The starting design is a 75-residue minibinder that lays its second and third helices against the target, an AsnC/Lrp ligand binding domain-containing transcription regulator from the PVC group. All structures and binding outcomes described here are computed, not measured.

Target sequence: MDPLLQVLKARARESVDDLAALLNVTPDEVRTRMADYERRGVIRGYRAVLDEDEAAENKVVAIIEVKVTPEREGGFNHIAHRVCRFPEVVSAYLVSGQADLLLFIEGTDLRTVARFVSEKLSVIPGVTATATSFMLKTYKSHGFLMDAPDERERLSVSP

Starting design: SRRERELERKLRRLEELRRELGEGSDYYRIAQAMLEAVVKAEERGLSERYVERLYRRAKNFLDEVIAEYEEKRAQ

Modelled complex:
Amino acid sequence: MDPLLQVLKARARESVDDLAALLNVTPDEVRTRMADYERRGVIRGYRAVLDEDEAAENKVVAIIEVKVTPEREGGFNHIAHRVCRFPEVVSAYLVSGQADLLLFIEGTDLRTVARFVSEKLSVIPGVTATATSFMLKTYKSHGFLMDAPDERERLSVSP
Amino acid sequence: SRRERELERKLRRLEELRRELGEGSDYYRIAQAMLEAVVKAEERGLSERYVERLYRRAKNFLDEVIAEYEEKRAQ
Repeated sequence: MDPLLQVLKARARESVDDLAALLNVTPDEVRTRMADYERRGVIRGYRAVLDEDEAAENKVVAIIEVKVTPEREGGFNHIAHRVCRFPEVVSAYLVSGQADLLLFIEGTDLRTVARFVSEKLSVIPGVTATATSFMLKTYKSHGFLMDAPDERERLSVSP
Repeated sequence: SRRERELERKLRRLEELRRELGEGSDYYRIAQAMLEAVVKAEERGLSERYVERLYRRAKNFLDEVIAEYEEKRAQ
């Protein structure tokens, strides 16, 4: 994998100049390669990874396992594309195991999540079963520890 | 716990109404998942403020759906 992409996966806020220095290329090369990746859709976007408890975010996150009987036309992808259009769905994955889709749903309250399941998801032809869990605590997300010890100061201090 | 017992009582009431009306089970299953979430949050020692917020969300959802079903039954 291109080292620029590897760095961006972990440190997307780095300046173009810092990325160039890190990769031993010119800033113009970094700008050109990033713009090309964005245009081609290799990079879909940039976002902060938040500790939601510390950010005081008031939302409900549900994890929904979905069983799907494929439709004739378009098969599984048609159902997956329809599900992805709902704004409540923040992630959707084809998974192995007993379920077919694994969804992450965000809402401001439980009513939003419940209505999504009952009125939007369960009514899709081909959706045969759903199972919902609620995310209670995030320990690590996208490689970032959330419940890192506040902690005893870490003793990062030297003299 | 008091939270668990109260939610269990409401969940039983919801299921009774759902069956009488012939409603689908999706709302019941969501409410059941919320009961399980509250219980696990208590057992795993999440903060009292967080558990109380989660409980109130579950309780309010159950109360709202129960009221809607009771209104339907009365018609």

From the binder's second helix, Asp26, Tyr27 and Ile30 rest on a target helix around Ala114 and Ser118. Ala33 and Met34 meet target Phe134, while Lys40, Leu46 and Tyr50 gather around target Leu136. Farther along the binder's third helix, Arg57 lies against target Val60, Phe61 covers target Arg111 and Ala114, and Glu64 and Glu68 form salt bridges with that same arginine. Each design below is made from, and compared with, the running best, initially this starting design.

Tyr28Phe/Tyr50Arg leaves predicted binding about the same. Position 28 has no lasting target contact with either side chain. Tyr50 hydrogen bonds to the backbone of target Leu136, whereas Arg50 pairs with target Asp53 and lies against the like-charged target Lys137. Binder Arg53 also gains a salt bridge to target Asp53. The new and lost interactions may offset one another, and neither substitution is kept.

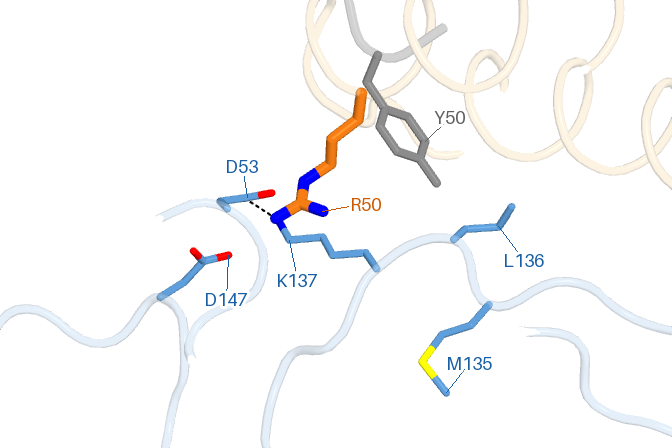
Tyr50Arg near target Asp53, Leu136 and Lys137, with the old side chain in gray, the new one in orange and target residues in blue. The close-ups each come from a single predicted structure, whose polar contacts are dashed; the discussion ignores those that don't recur across predictions.

Glu68Asp is expected to have little effect on affinity. The shorter acid in the third helix still reaches target Arg111, although the salt bridge from binder Glu64 is lost. Either acid appears adequate here, and Glu68 stays.

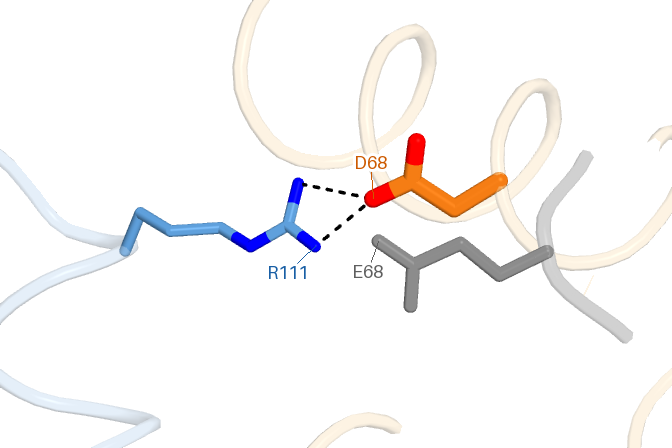
Glu68Asp beside target Arg111.

Asp26Thr also makes no appreciable difference to predicted binding. Threonine keeps the contact with target Ser118 and extends to target Val117. The added contact brings no evident benefit, so the starting design remains the running best.

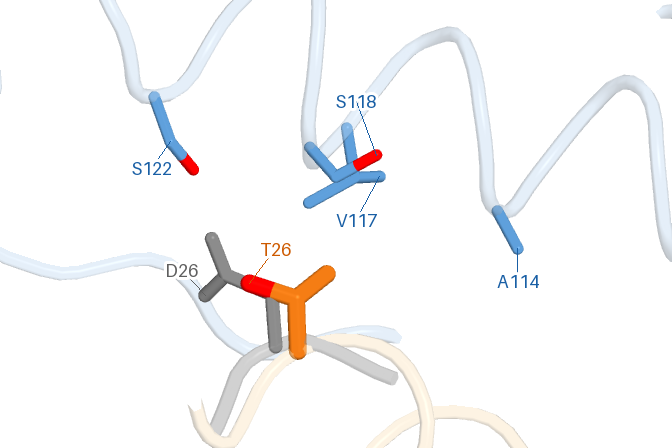
Asp26Thr with target Ala114, Val117, Ser118 and Ser122.

Met34Gly/Ala58Leu gives a large predicted gain. Met34 in the second helix lies against target Leu110 and Phe134, but glycine only grazes the latter. On the third helix, Leu58 settles onto target Leu110, which alanine scarcely reaches. Binder Asp26 and Tyr27 add contacts with target Val117 and Arg111, respectively, while Glu64 loses its salt bridge. Removing methionine may make room for leucine and let the helices seat better, but neither substitution is tested alone, so the credit belongs to the pair. This design becomes the running best.

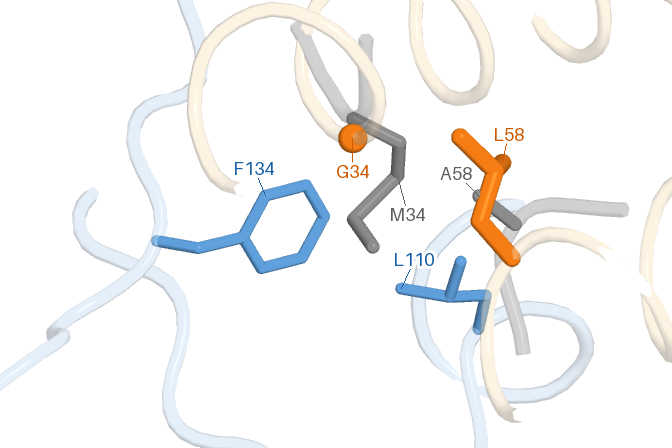
Met34Gly/Ala58Leu facing target Leu110 and Phe134.

Asp26Gln/Arg57Tyr is predicted to bind far worse. Gln26 keeps the hydrogen bond that Asp26 now makes to target Ser122 but leaves target Val117. Tyr57 retains the contact with target Val60, spreads onto target Lys59 and Leu110, and hydrogen bonds to target Asn58. Elsewhere, binder Tyr27 loses target Arg111, while Leu46 and Glu64 regain contacts. These changes do not explain so large a loss or show which substitution causes it, and both are discarded.

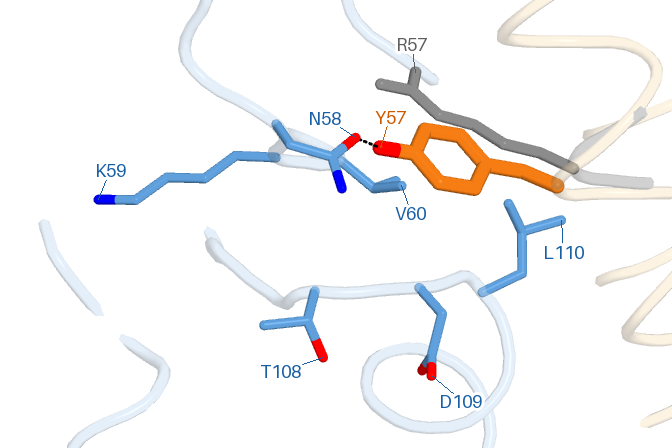
Arg57Tyr with target Asn58, Lys59, Val60 and Leu110.

Leu58Tyr is expected to reduce affinity. The ring keeps leucine's contact with target Leu110 and also reaches target Phe134. A larger, more rigid side chain may fit this hydrophobic site less well even though it touches more of it.

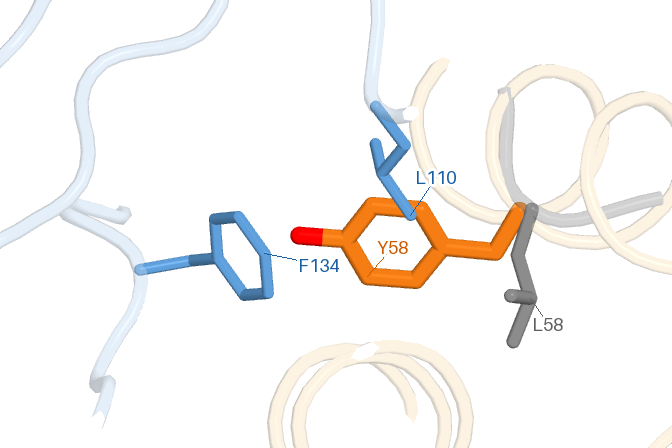
Leu58Tyr beside target Leu110 and Phe134.

Glu68Pro is predicted to impair binding severely. The salt bridge to target Arg111 disappears, and the distant binder residues Asp26 and Tyr27 each give up some contact. Proline lacks both a charge and the backbone NH needed for helical hydrogen bonding, so the cost probably combines a lost ion pair with a disturbed third helix.

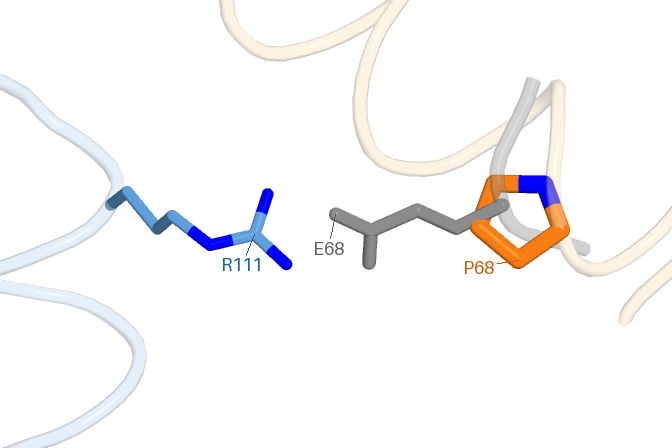
Glu68Pro near target Arg111.

With Ala33Gln, the predicted loss is large. Alanine in the second helix sits against target Phe134, and glutamine maintains that contact while adding target Thr132. The likely difficulty is limited space: a long polar side chain could hold the helix away from the target strand.

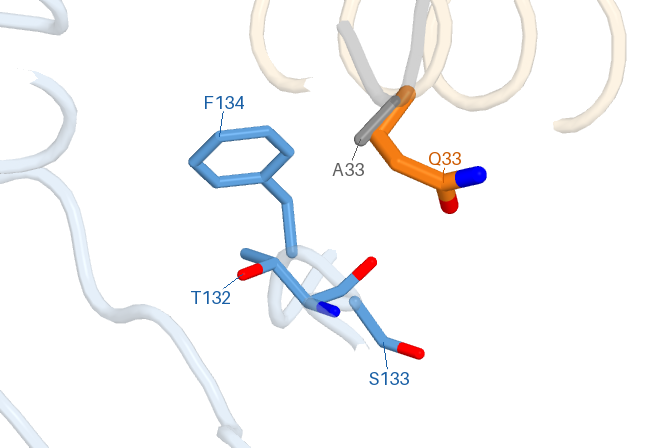
Ala33Gln against target Thr132, Ser133 and Phe134.

Tyr27Ala is expected to reduce affinity sharply. The tyrosine lies along the target helix, covering Arg111, Ala114, Arg115 and Ser118, whereas alanine makes no sustained contact. Neighbouring binder Asp26 also loses target Val117. A broad side chain appears necessary to cover this surface, and Tyr27 is retained.

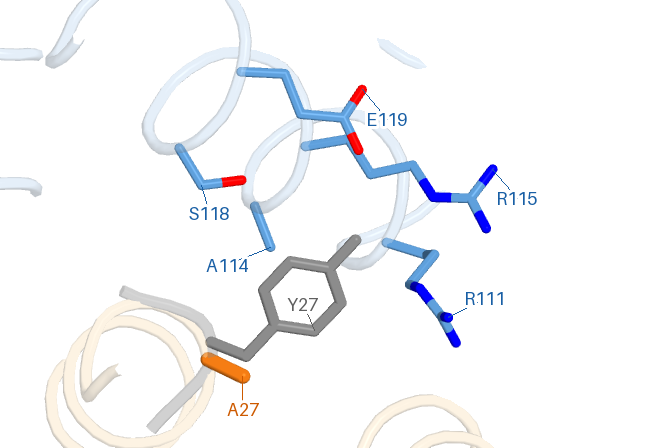
Tyr27Ala with target Arg111, Ala114, Arg115 and Ser118.

Leu58Phe is predicted to bind worse. Like tyrosine, phenylalanine touches both target Leu110 and Phe134. Because both aromatic residues fall short of leucine, the tyrosine hydroxyl is unlikely to be the main problem, and ring size or shape is the more plausible cause.

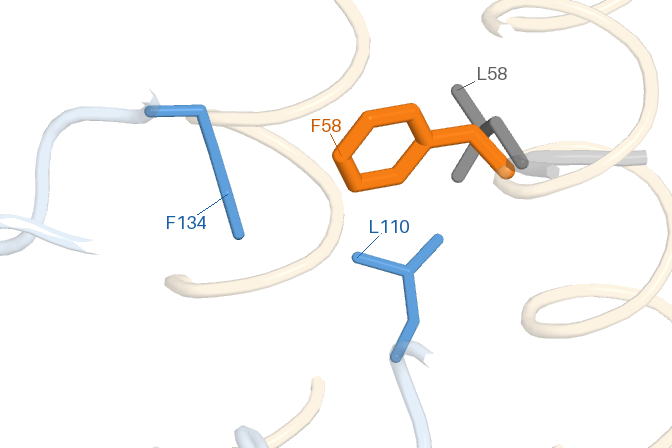
Leu58Phe beside target Leu110 and Phe134.

Ala33Val produces a large predicted loss. Valine still meets target Phe134, but binder Asp26 loses target Val117 and Tyr27 loses target Ser118, suggesting that the second helix shifts. Polar glutamine and nonpolar valine both fare poorly, which points to a site with little room for more than alanine's methyl group.

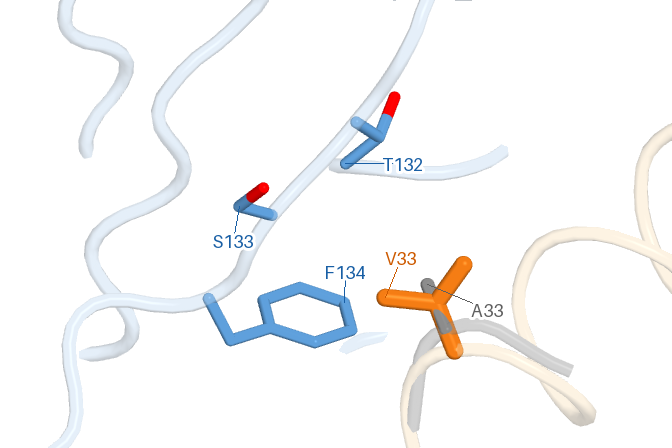
Ala33Val against target Thr132, Ser133 and Phe134.

Glu68Asp, now in the Met34Gly/Ala58Leu background, again leaves predicted binding essentially unchanged. Aspartate preserves the salt bridge to target Arg111, and binder Glu64 regains its own as Tyr27 loses contact with that arginine. The length of the acid seems to matter little, and the substitution is not kept.

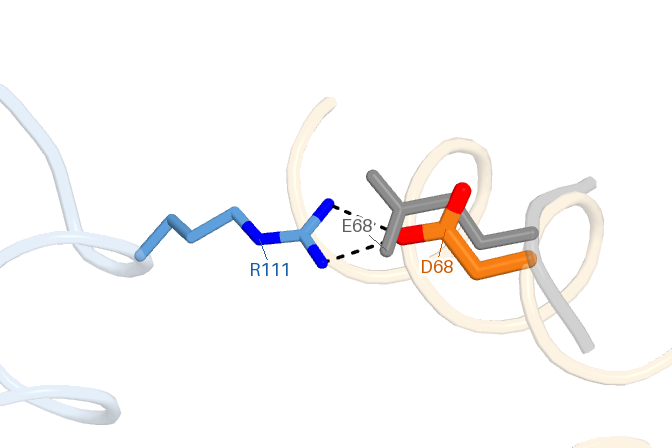
Glu68Asp beside target Arg111.

Leu54Val is predicted to improve binding. Both side chains reach from the third helix to target Leu136, but with valine, binder Leu46 also meets that leucine and Tyr50 gains contact with target Lys137. The smaller hydrophobic residue may let this end of the binder close more snugly on the target loop. The design becomes the running best.

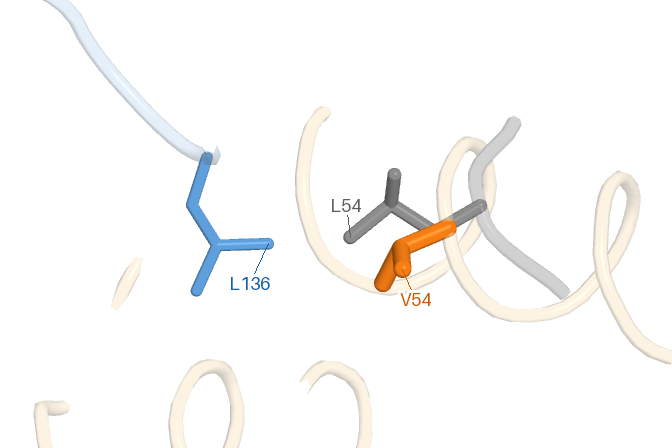
Leu54Val next to target Leu136.

Tyr50Arg, made alone in this background, is expected to enhance affinity. Tyr50 here hydrogen bonds to target Asp53 and rests against target Lys137. Arginine turns the hydrogen bond into a salt bridge, which apparently outweighs both the nearby positive charge of that lysine and the loss of binder Asp26's contacts with target Val117 and Ser122. The earlier neutral result involved Tyr28Phe and a different background, either of which could account for the difference. Arg50 is carried into the new running best.

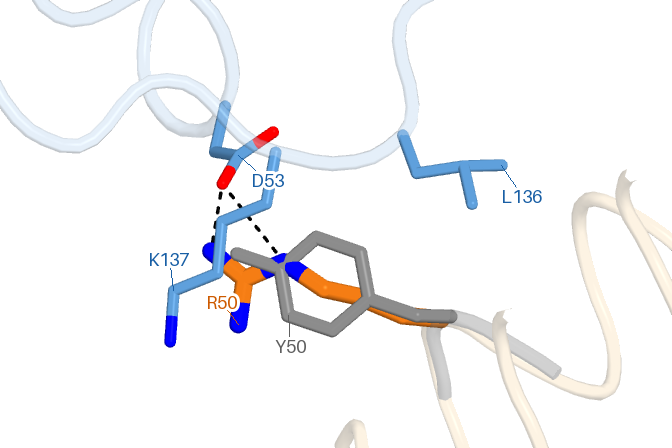
Tyr50Arg with target Asp53, Leu136 and Lys137.

Leu46His is predicted to impair binding. Leucine, in the loop between the second and third helices, lies against target Leu136, whereas histidine contacts target Lys137 instead. At target Phe134, binder Ile30 gains contact and Ala37 loses it. Giving up a hydrophobic pairing for a polar ring beside a lysine is a plausible source of the loss.

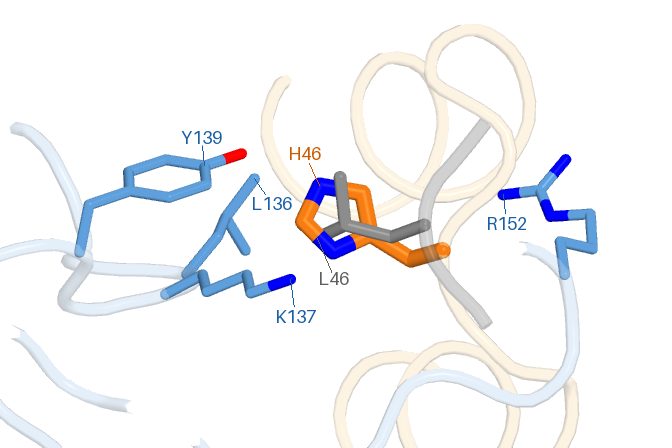
Leu46His near target Leu136 and Lys137.

Arg57Asn has little effect on predicted affinity. Arginine hydrogen bonds to the backbone of target Lys59 and rests on target Val60 and Leu110, while asparagine loses the bond and only brushes those two residues. The arginine's contacts therefore seem to contribute little on balance, although it stays in the running best.

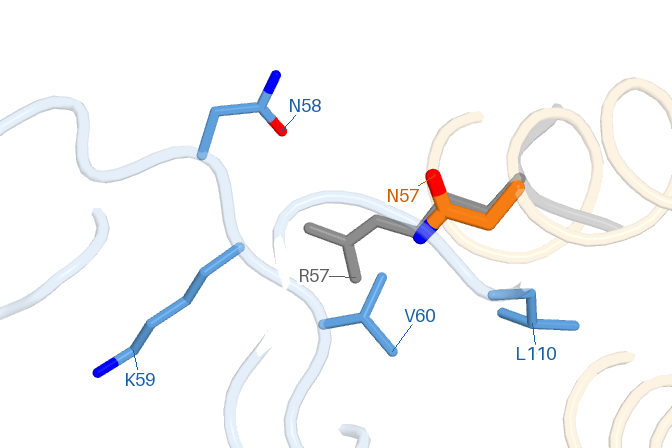
Arg57Asn with target Asn58, Lys59, Val60 and Leu110.

Tyr27Ala, repeated with Val54 and Arg50 in place, is again predicted to bind far worse. The ring now covers target Ala114 and Arg115, and alanine once more fails to hold any contact. The same result in two backgrounds supports a central role for this tyrosine.

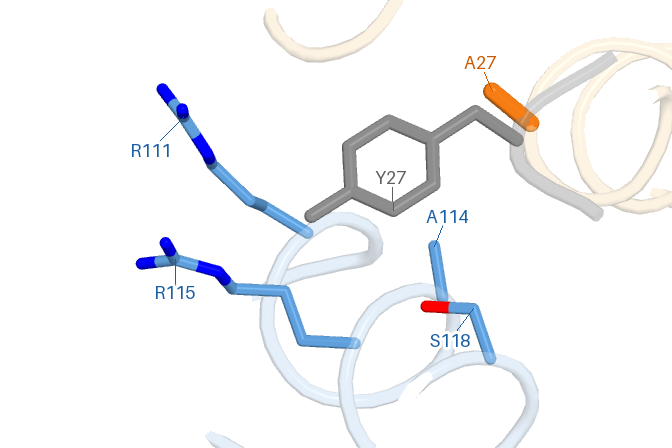
Tyr27Ala along target Arg111, Ala114, Arg115 and Ser118.

Arg29Val brings a predicted loss. Arginine in the second helix makes only glancing contact with target Thr130, and valine makes none that persists. So small a change in contacts does not explain the result, though valine's lower helix propensity may contribute.

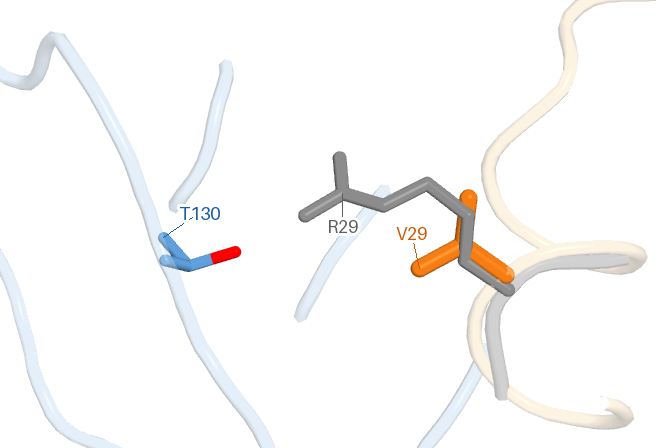
Arg29Val near target Thr130.

Leu46Met/Glu64Arg is predicted to bind worse. Methionine keeps the contact with target Leu136, while Arg64 presses a positive charge against target Arg111, which Glu64 only skims. Binder Asp26 recovers its contacts with target Val117 and Ser122, and Ala37 loses target Phe134. Charge repulsion is a reasonable suspect, but Ala37 also loses that contact with Leu46His, so the loop substitution may share the cost. Neither is kept.

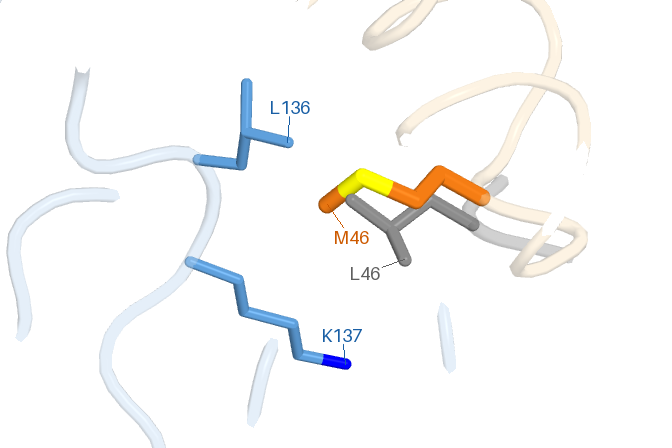
Leu46Met near target Leu136 and Lys137.

The best design overall is Met34Gly/Tyr50Arg/Leu54Val/Ala58Leu. It is predicted to bind far better than the starting design, and its interface is modelled with confidence.

Final design: SRRERELERKLRRLEELRRELGEGSDYYRIAQAGLEAVVKAEERGLSERRVERVYRRLKNFLDEVIAEYEEKRAQ

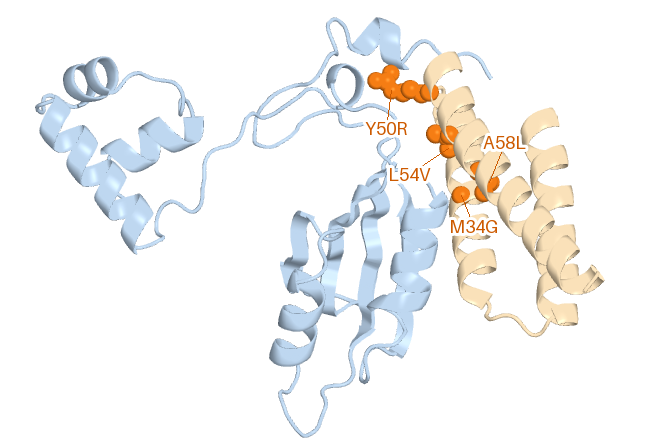
The whole final complex, with the target in pale blue, the binder in pale orange and side chains that differ from the start as orange spheres.

Against this target, the predictions favor a closely fitted hydrophobic interface flanked by complementary charges. The binder needs a broad side chain such as Tyr27 over target Ala114 and Arg115, and a small one, Ala33, against target Phe134. Leucine at position 58, introduced together with Gly34, suits target Leu110 better than an aromatic ring does. Around target Leu136, valine is preferred to leucine at position 54, and leucine to histidine at position 46. Binder Ile30 and Phe61 also lie in the core of the modelled interface, though neither is varied.

At the edges, the predictions favor Arg50 opposite target Asp53 and accept either acid at position 68 opposite target Arg111. Binder positions 26 and 57 tolerate threonine and asparagine, respectively, but not the Gln26/Tyr57 pair. The changes to avoid are trimming Tyr27 to alanine, enlarging Ala33, placing proline at position 68 or valine at position 29 and, less certainly, setting a positive charge beside target Arg111. Several designs that reach more target residues are predicted to bind worse, so fit appears to matter more than added contact.